# Reading substitutions in a minibinder against a lipocalin-like protein

The starting design is a helical minibinder of 74 residues, modelled against a lipocalin-like domain-containing protein from Sphingomonadales.

Target: MTGLPPMLAPPAMSDAQALAALVGGWQLVLWTTFHSDGTKDHPFGTDAIGQIMYSADGHMSCHLMRTDRPLFGKPSVYQVSDEELGQSMRGYSGYFGRFSIDAAAGVITHHVDGAWYPDWIGSDQARRFAFSGDRLFLEAEIGTDLVRIEWRRVVTDDSRRLAKGLR

Starting design: SPETEFLEILAVAAEEGDSREDFLRFALKQLKEVSKKLSDEEYEYYLSIIVAYALAQGFSEEEIESFYKEVQKQ

Structure prediction before any mutation:
Amino acid sequence: MTGLPPMLAPPAMSDAQALAALVGGWQLVLWTTFHSDGTKDHPFGTDAIGQIMYSADGHMSCHLMRTDRPLFGKPSVYQVSDEELGQSMRGYSGYFGRFSIDAAAGVITHHVDGAWYPDWIGSDQARRFAFSGDRLFLEAEIGTDLVRIEWRRVVTDDSRRLAKGLR
Amino acid sequence: SPETEFLEILAVAAEEGDSREDFLRFALKQLKEVSKKLSDEEYEYYLSIIVAYALAQGFSEEEIESFYKEVQKQ
């Protein structure tokens, strides 16, 4: 038995049900790496921010970042050094593309069309998924580690306004 | 918990529906059924999630209002 938490079980959903539940925007709650020795850490800290979005027509995008990246204090990027840019970019990750669902396997695959890390372009990023309340969990193994990212459904000002008006 | 009940609302609605309209109708119906267990703030929050879903699926505000009223009359 490893020190890793149990893997997410496939949800009792069809592909259509999973798509319906996924569509929309999600904000980052927590990004955790679990190690086989039972320890864990948070690559961008416990206060990282981010967004993942899924569209009904099969497109996705995601962004994750640290909240402690200093402002450059410069009027344009032309005045920022390569070192300052590099330091700032170590606290950011993002990509976009398409996605497909295999709900029987409990997997969403992100087909990366563009990414901040160029080596991800053209890759398929498989993620186990599960829903719990207003939360979406995505996870994958990286080497001997388990990476799990918790997302919360975004509620927009328009959505809140319309909901309030319906009552 | 209200969070667990909401996930089950989405799952049940997806199982029963043949279309995005059926999904929306069932989600609204299930929210109505659990509404007595919810504070006004909780109800509004879960309703806003259903509305966000509907807007993402391409429903207009007028269509969402019509489905909401339909479900409330049942």

The binder's third and fourth helices lie against the target helix running through S159, L162, A163 and L166, with salt bridges from binder D40 to target R167 and from binder E61 to target R161. The third helix also reaches target A20, D134 and R153, while the first helix and its following loop meet target F131, G133 and Q17.

Every structure and change in binding described here is computed, not measured. Each variant is built from and compared with the working design, the best so far, and substitutions always refer to the binder.

## 1. A56K and E61Q

Do A56K and E61Q make this a better binder? No, the prediction is a worse one. In the third helix, A56 grazes target V23 and G24; in the fourth, E61 pairs with target R161. The variant cannot be placed reliably. Crowding by lysine or loss of the glutamate's charge could be responsible.

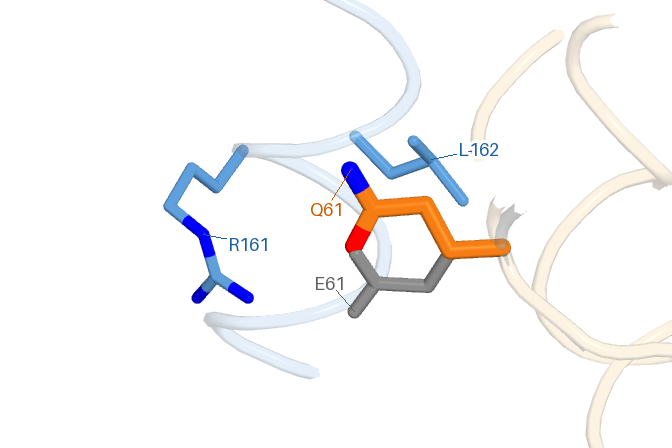
E61Q near target R161 and L162, with the variant laid onto the earlier pose, the old side chain gray, the new one orange and target residues blue. Throughout, dashed lines are the polar contacts of just the one model drawn; the description keeps to bonds found in a majority of the models.

## 2. E15D and L47Y

Is the variant with E15D and L47Y a stronger binder? No, it is predicted to be far weaker. Loop residue E15 touches target Q17, and third-helix L47 rests against target A163 and L166. The variant's position is uncertain. Tyrosine may be too bulky for leucine's place, though the shorter loop side chain could also matter.

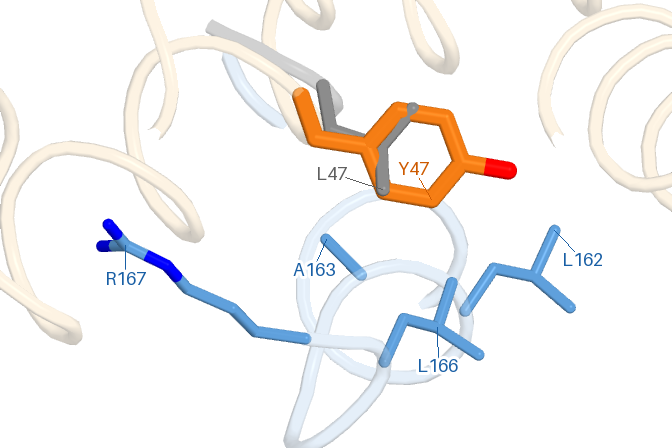
L47Y with target L162, A163, L166 and R167.

## 3. E65H

Does E65H weaken the interaction with the target? No, the modelled interaction is essentially unaffected. Histidine lies against target L166 just as glutamate does, suggesting that this fourth-helix position needs no negative charge. A new salt bridge from binder E44 to target R167 brings no evident benefit, and the working design keeps E65.

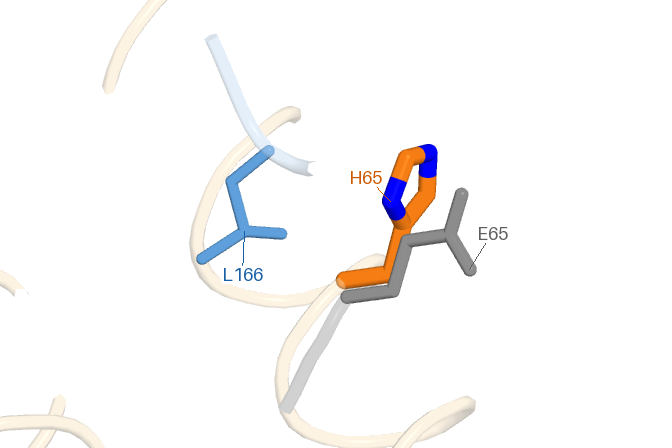
E65H beside target L166.

## 4. E44Q and I49W

Do E44Q and I49W improve the binder? No, it is predicted to be no different. Along the third helix, position 44 trades target K164 for R167, which binder Y43 stops touching, and position 49 trades target R153 for D134. The contacts seem to be rearranged without net gain, and neither substitution is kept.

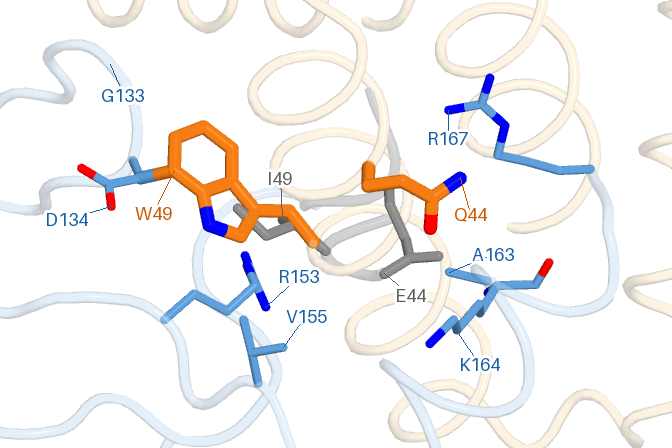
I49W and E44Q among target residues including D134, R153, K164 and R167.

## 5. A14F and Q57N

Does the variant with A14F and Q57N bind more strongly? Yes, it is predicted to be stronger. In the loop, A14 touches target Q17, whereas phenylalanine reaches the nonpolar side chains of target M13, A21 and F131. In the third helix, Q57 only brushes target V23, while the shorter asparagine hydrogen-bonds to the backbone of target A20. The backbone of binder G17 also gains a hydrogen bond to target Q17. Either substitution could supply the benefit, and both enter the working design.

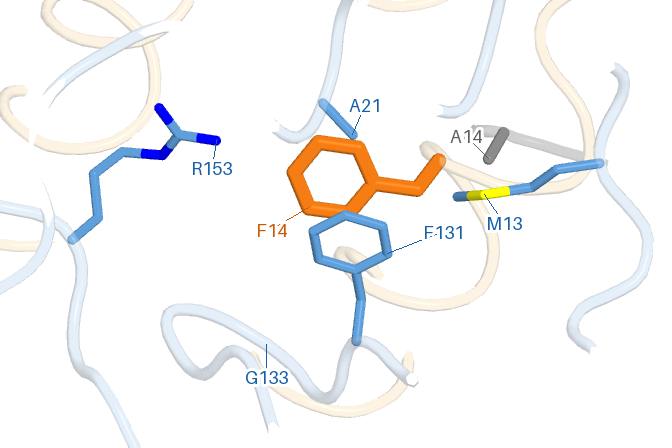
A14F near target M13, A21 and F131, with the old binder laid onto the new pose.

## 6. A56L

Does A56L loosen the binder's hold? Yes, the predicted interaction is much weaker. A56 now sits against target V23, and with leucine there the model finds no dependable placement. Together with the earlier lysine variant, this suggests that there is room only for a small side chain, whether or not the replacement is hydrophobic.

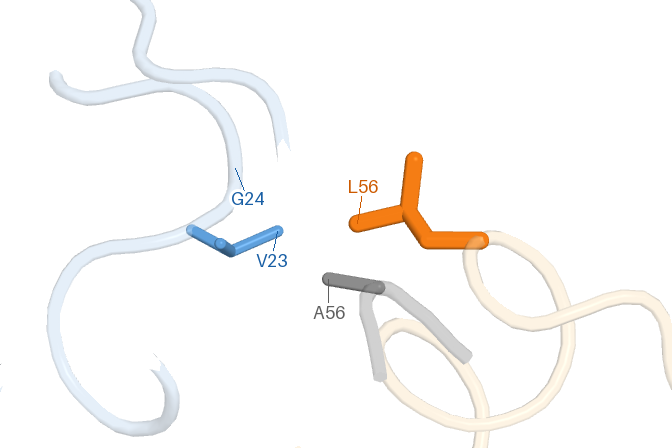
A56L beside target V23 and G24.

## 7. L10M

Does L10M make a better binder? No, the prediction is about the same. First-helix L10 leans on target G133, which the flexible methionine only skims. New contacts from binder F6 to target G133 and binder Y53 to target A21 may compensate. Leucine stays.

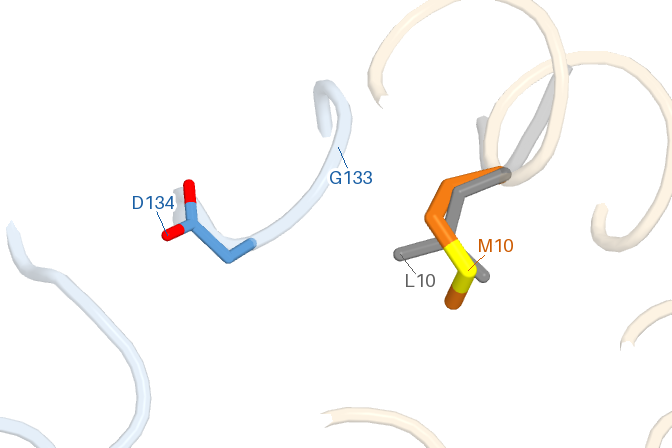
L10M near target G133 and D134.

## 8. I49D and N57V

Is the variant with I49D and N57V stronger? No, it is expected to bind far more weakly. I49 nestles among target D134, R153 and V155, and N57 bonds to the backbone of target A20. No trustworthy pose emerges for the variant. Aspartate would bring a negative charge close to target D134, and valine's side chain cannot hydrogen-bond, so either could be costly.

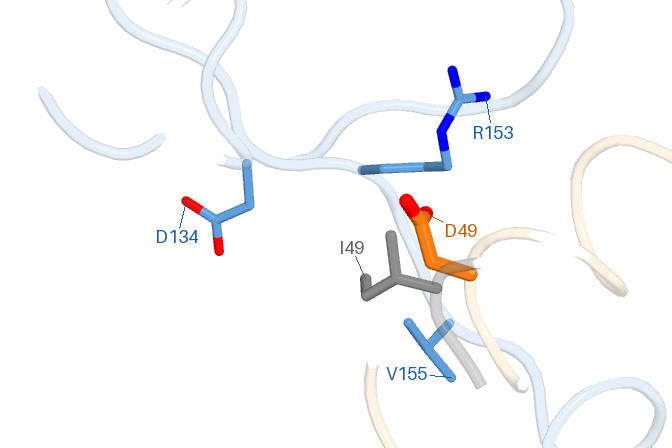
I49D with target D134, R153 and V155.

## 9. F6L

Does F6L weaken the interaction? Yes, the predicted interaction weakens. First-helix F6 makes no consistent contact with the target, and leucine merely grazes target G133. However, binder F14 loses touch with target M13 and A21, so the effect may be indirect, with F6 helping to position the helix and its loop.

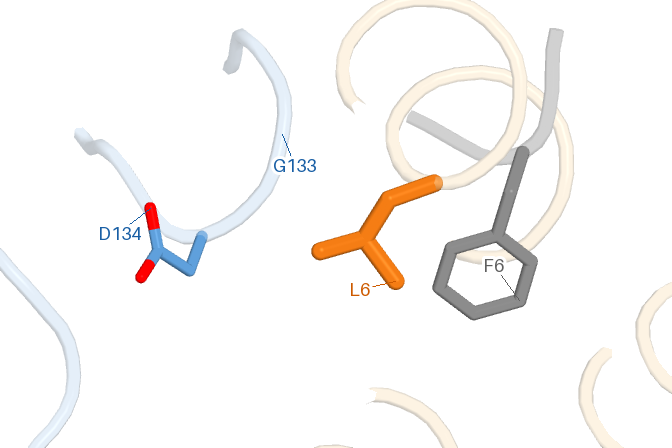
F6L near target G133 and D134, with the old binder laid onto the new pose.

## 10. F14G and Y53N

Do F14G and Y53N make this a better binder? Yes, they are predicted to. Glycine gives up the ring's contacts with target M13, A21 and F131. In the third helix, Y53 simply rests on target A20, whereas asparagine hydrogen-bonds to the backbone of target A20 and V23 and touches target R153. Binder F23 also settles against target A20 and A21, although binder L7 and L10 leave target G133.

Removing two large rings may allow a closer fit, but their separate effects are unknown. Both substitutions are carried forward.

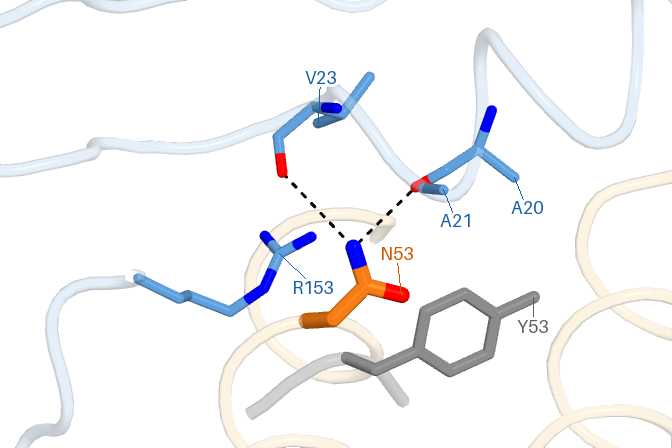
Y53N with target A20, A21, V23 and R153.

## 11. D18L and E65K

Is the variant with D18L and E65K a stronger binder? No, it is far weaker in the prediction. Loop residue D18 has no stable target contact, and leucine scarcely reaches target Q17. K65 keeps the contact with target L166 and adds target L162. These contacts do not explain the loss; an altered loop shape or added positive charge near an arginine-rich target helix might.

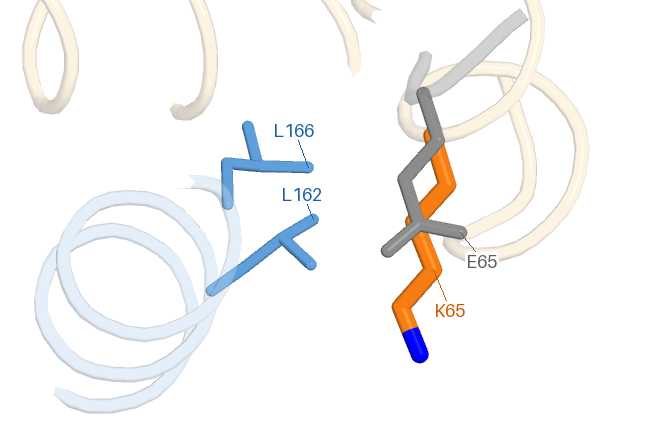
E65K beside target L162 and L166.

## 12. V51Q

Does V51Q weaken the interaction? Yes, it is predicted to weaken it greatly. Third-helix V51 fits against target S159, L162 and A163. Glutamine keeps these neighbours and even hydrogen-bonds to the backbone of target A163, but binder E61 now lies near the like-charged target D158. Burying a longer, polar side chain here probably costs more than the bond returns.

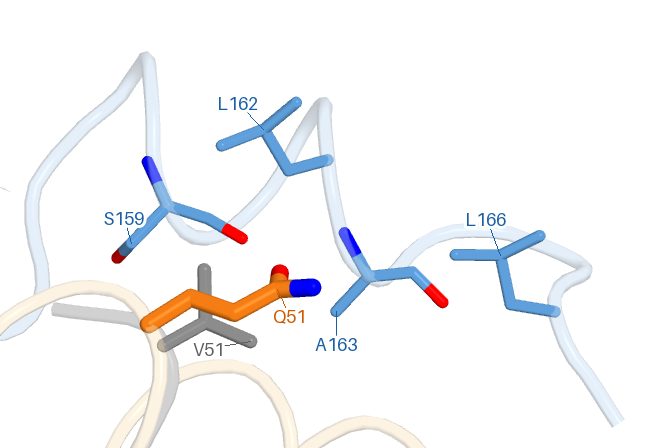
V51Q with target S159, L162, A163 and L166.

## 13. L47M and Y68W

Do L47M and Y68W give a better binder? No, the computed outcome is much the same. Methionine preserves leucine's contacts with target A163 and L166. In the fourth helix, tryptophan covers target L166 as tyrosine does and extends to target R167. Similar chemistry appears to be tolerated at both positions, but neither substitution is retained.

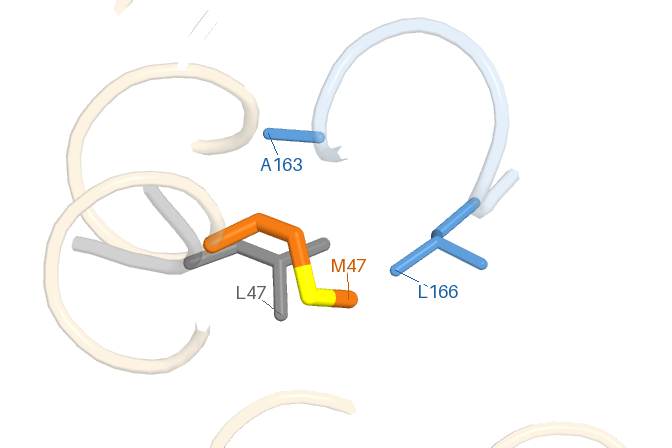
L47M beside target A163 and L166.

## 14. L55F

Is the L55F variant a stronger binder? Yes, stronger binding is predicted. Third-helix L55 touches target S159, while phenylalanine spreads across target D158, S159 and L162. The broader ring plausibly covers more of this end of the target helix. Elsewhere, binder L7 gains contact with target S132 and G133, and binder V51 loses target A163. F55 joins the working design.

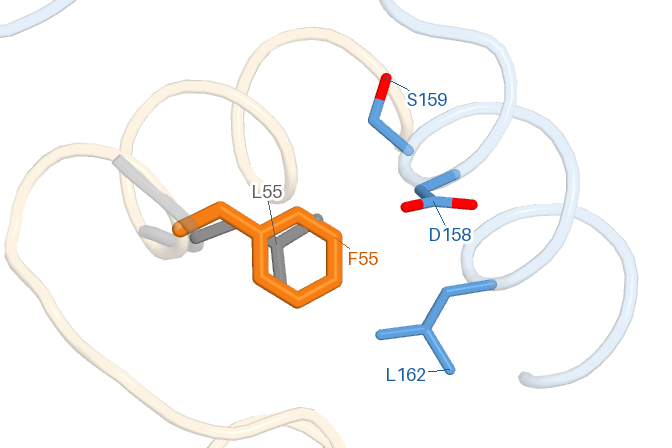
L55F with target D158, S159 and L162.

## 15. E44K

Does E44K weaken the interaction? Yes, the modelled interaction is weaker. E44 lies against target K164, but lysine loses that contact and only brushes target A163. Repulsion from target K164 and R167 is a likely reason, consistent with neutral glutamine being tolerated in an earlier variant.

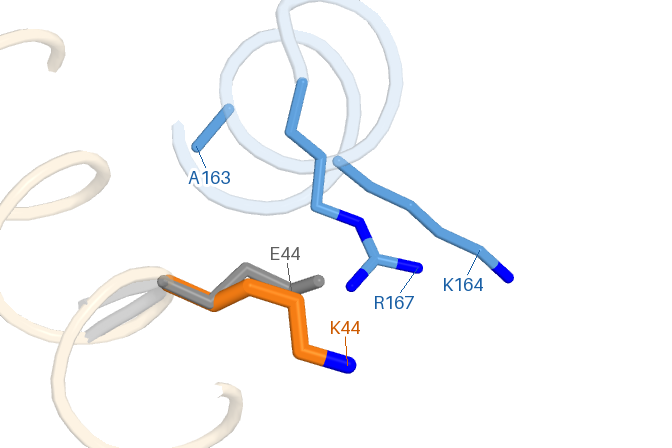
E44K near target A163, K164 and R167.

## 16. A11V and A13R

Do A11V and A13R improve the binder? No, it is predicted to be no different. At the end of the first helix, valine turns alanine's glancing contact with target F131 into a firmer one. In the loop, arginine loses the hydrogen bond from the A13 backbone to target Q17, and binder G17 loses its bond too. Gain and loss may cancel, and both alanines stay.

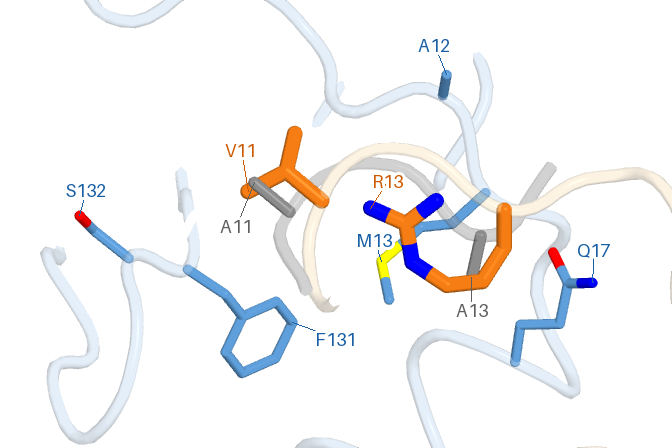
A11V and A13R near target A12, M13, Q17, F131 and S132.

## 17. Y43F and Y68R

Does the variant with Y43F and Y68R bind more strongly? No, it is predicted to be far weaker. Third-helix position 43 still touches target R167 and position 68 still touches target L166, while binder D18 leaves target A16. The contacts reveal little. Replacing an aromatic ring with a positive charge near target R167 is a plausible cause, but the missing hydroxyl at position 43 cannot be excluded.

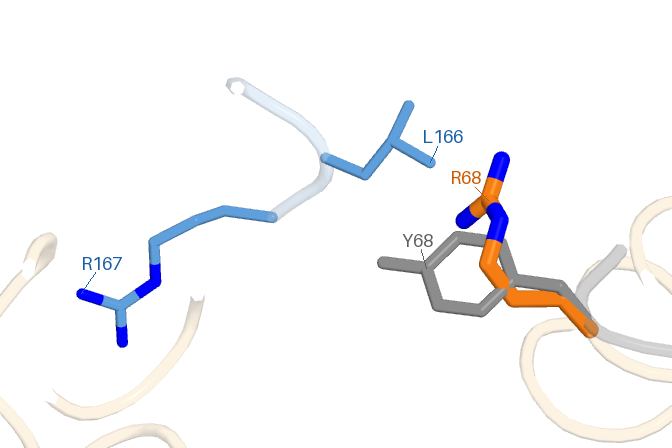
Y68R beside target L166 and R167.

## What this target wants from a binder

The best design is the one reached in variant 14, differing from the start by A14G, Y53N, L55F and Q57N. It is predicted to bind far better than the starting design, with a confidently modelled interface.

Final design: SPETEFLEILAVAGEEGDSREDFLRFALKQLKEVSKKLSDEEYEYYLSIIVANAFANGFSEEEIESFYKEVQKQ

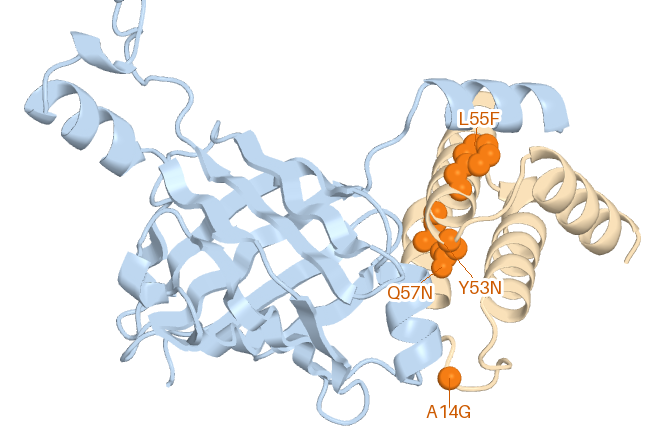
The final complex, with the target pale blue, the binder pale orange and side chains that differ from the start as orange spheres.

The predictions favor a largely nonpolar face along the target helix from S159 to L166. Binder L47, V51, F55, I64 and Y68 supply it, and an aromatic ring at 55 is the one substitution that improves the prediction by itself. Acidic binder residues D40, E44 and E61 border this face, next to target R167, K164 and R161.

Around target A20 and V23, the predictions favor a close approach: alanine at binder position 56 and short hydrogen-bonding side chains at 53 and 57, though each asparagine arrives with another substitution. Nearby, hydrophobic binder I49 meets target D134, R153 and V155, and the binder's loop offers its backbone to target Q17.

The clearest things to avoid, by these predictions, are bulk at binder position 56, a long polar side chain at 51, a positive charge at 44 and trimming F6 to leucine. Tyrosine at 47, aspartate at 49 and positive charges at 65 or 68 are also suspect, but are seen only in paired substitutions.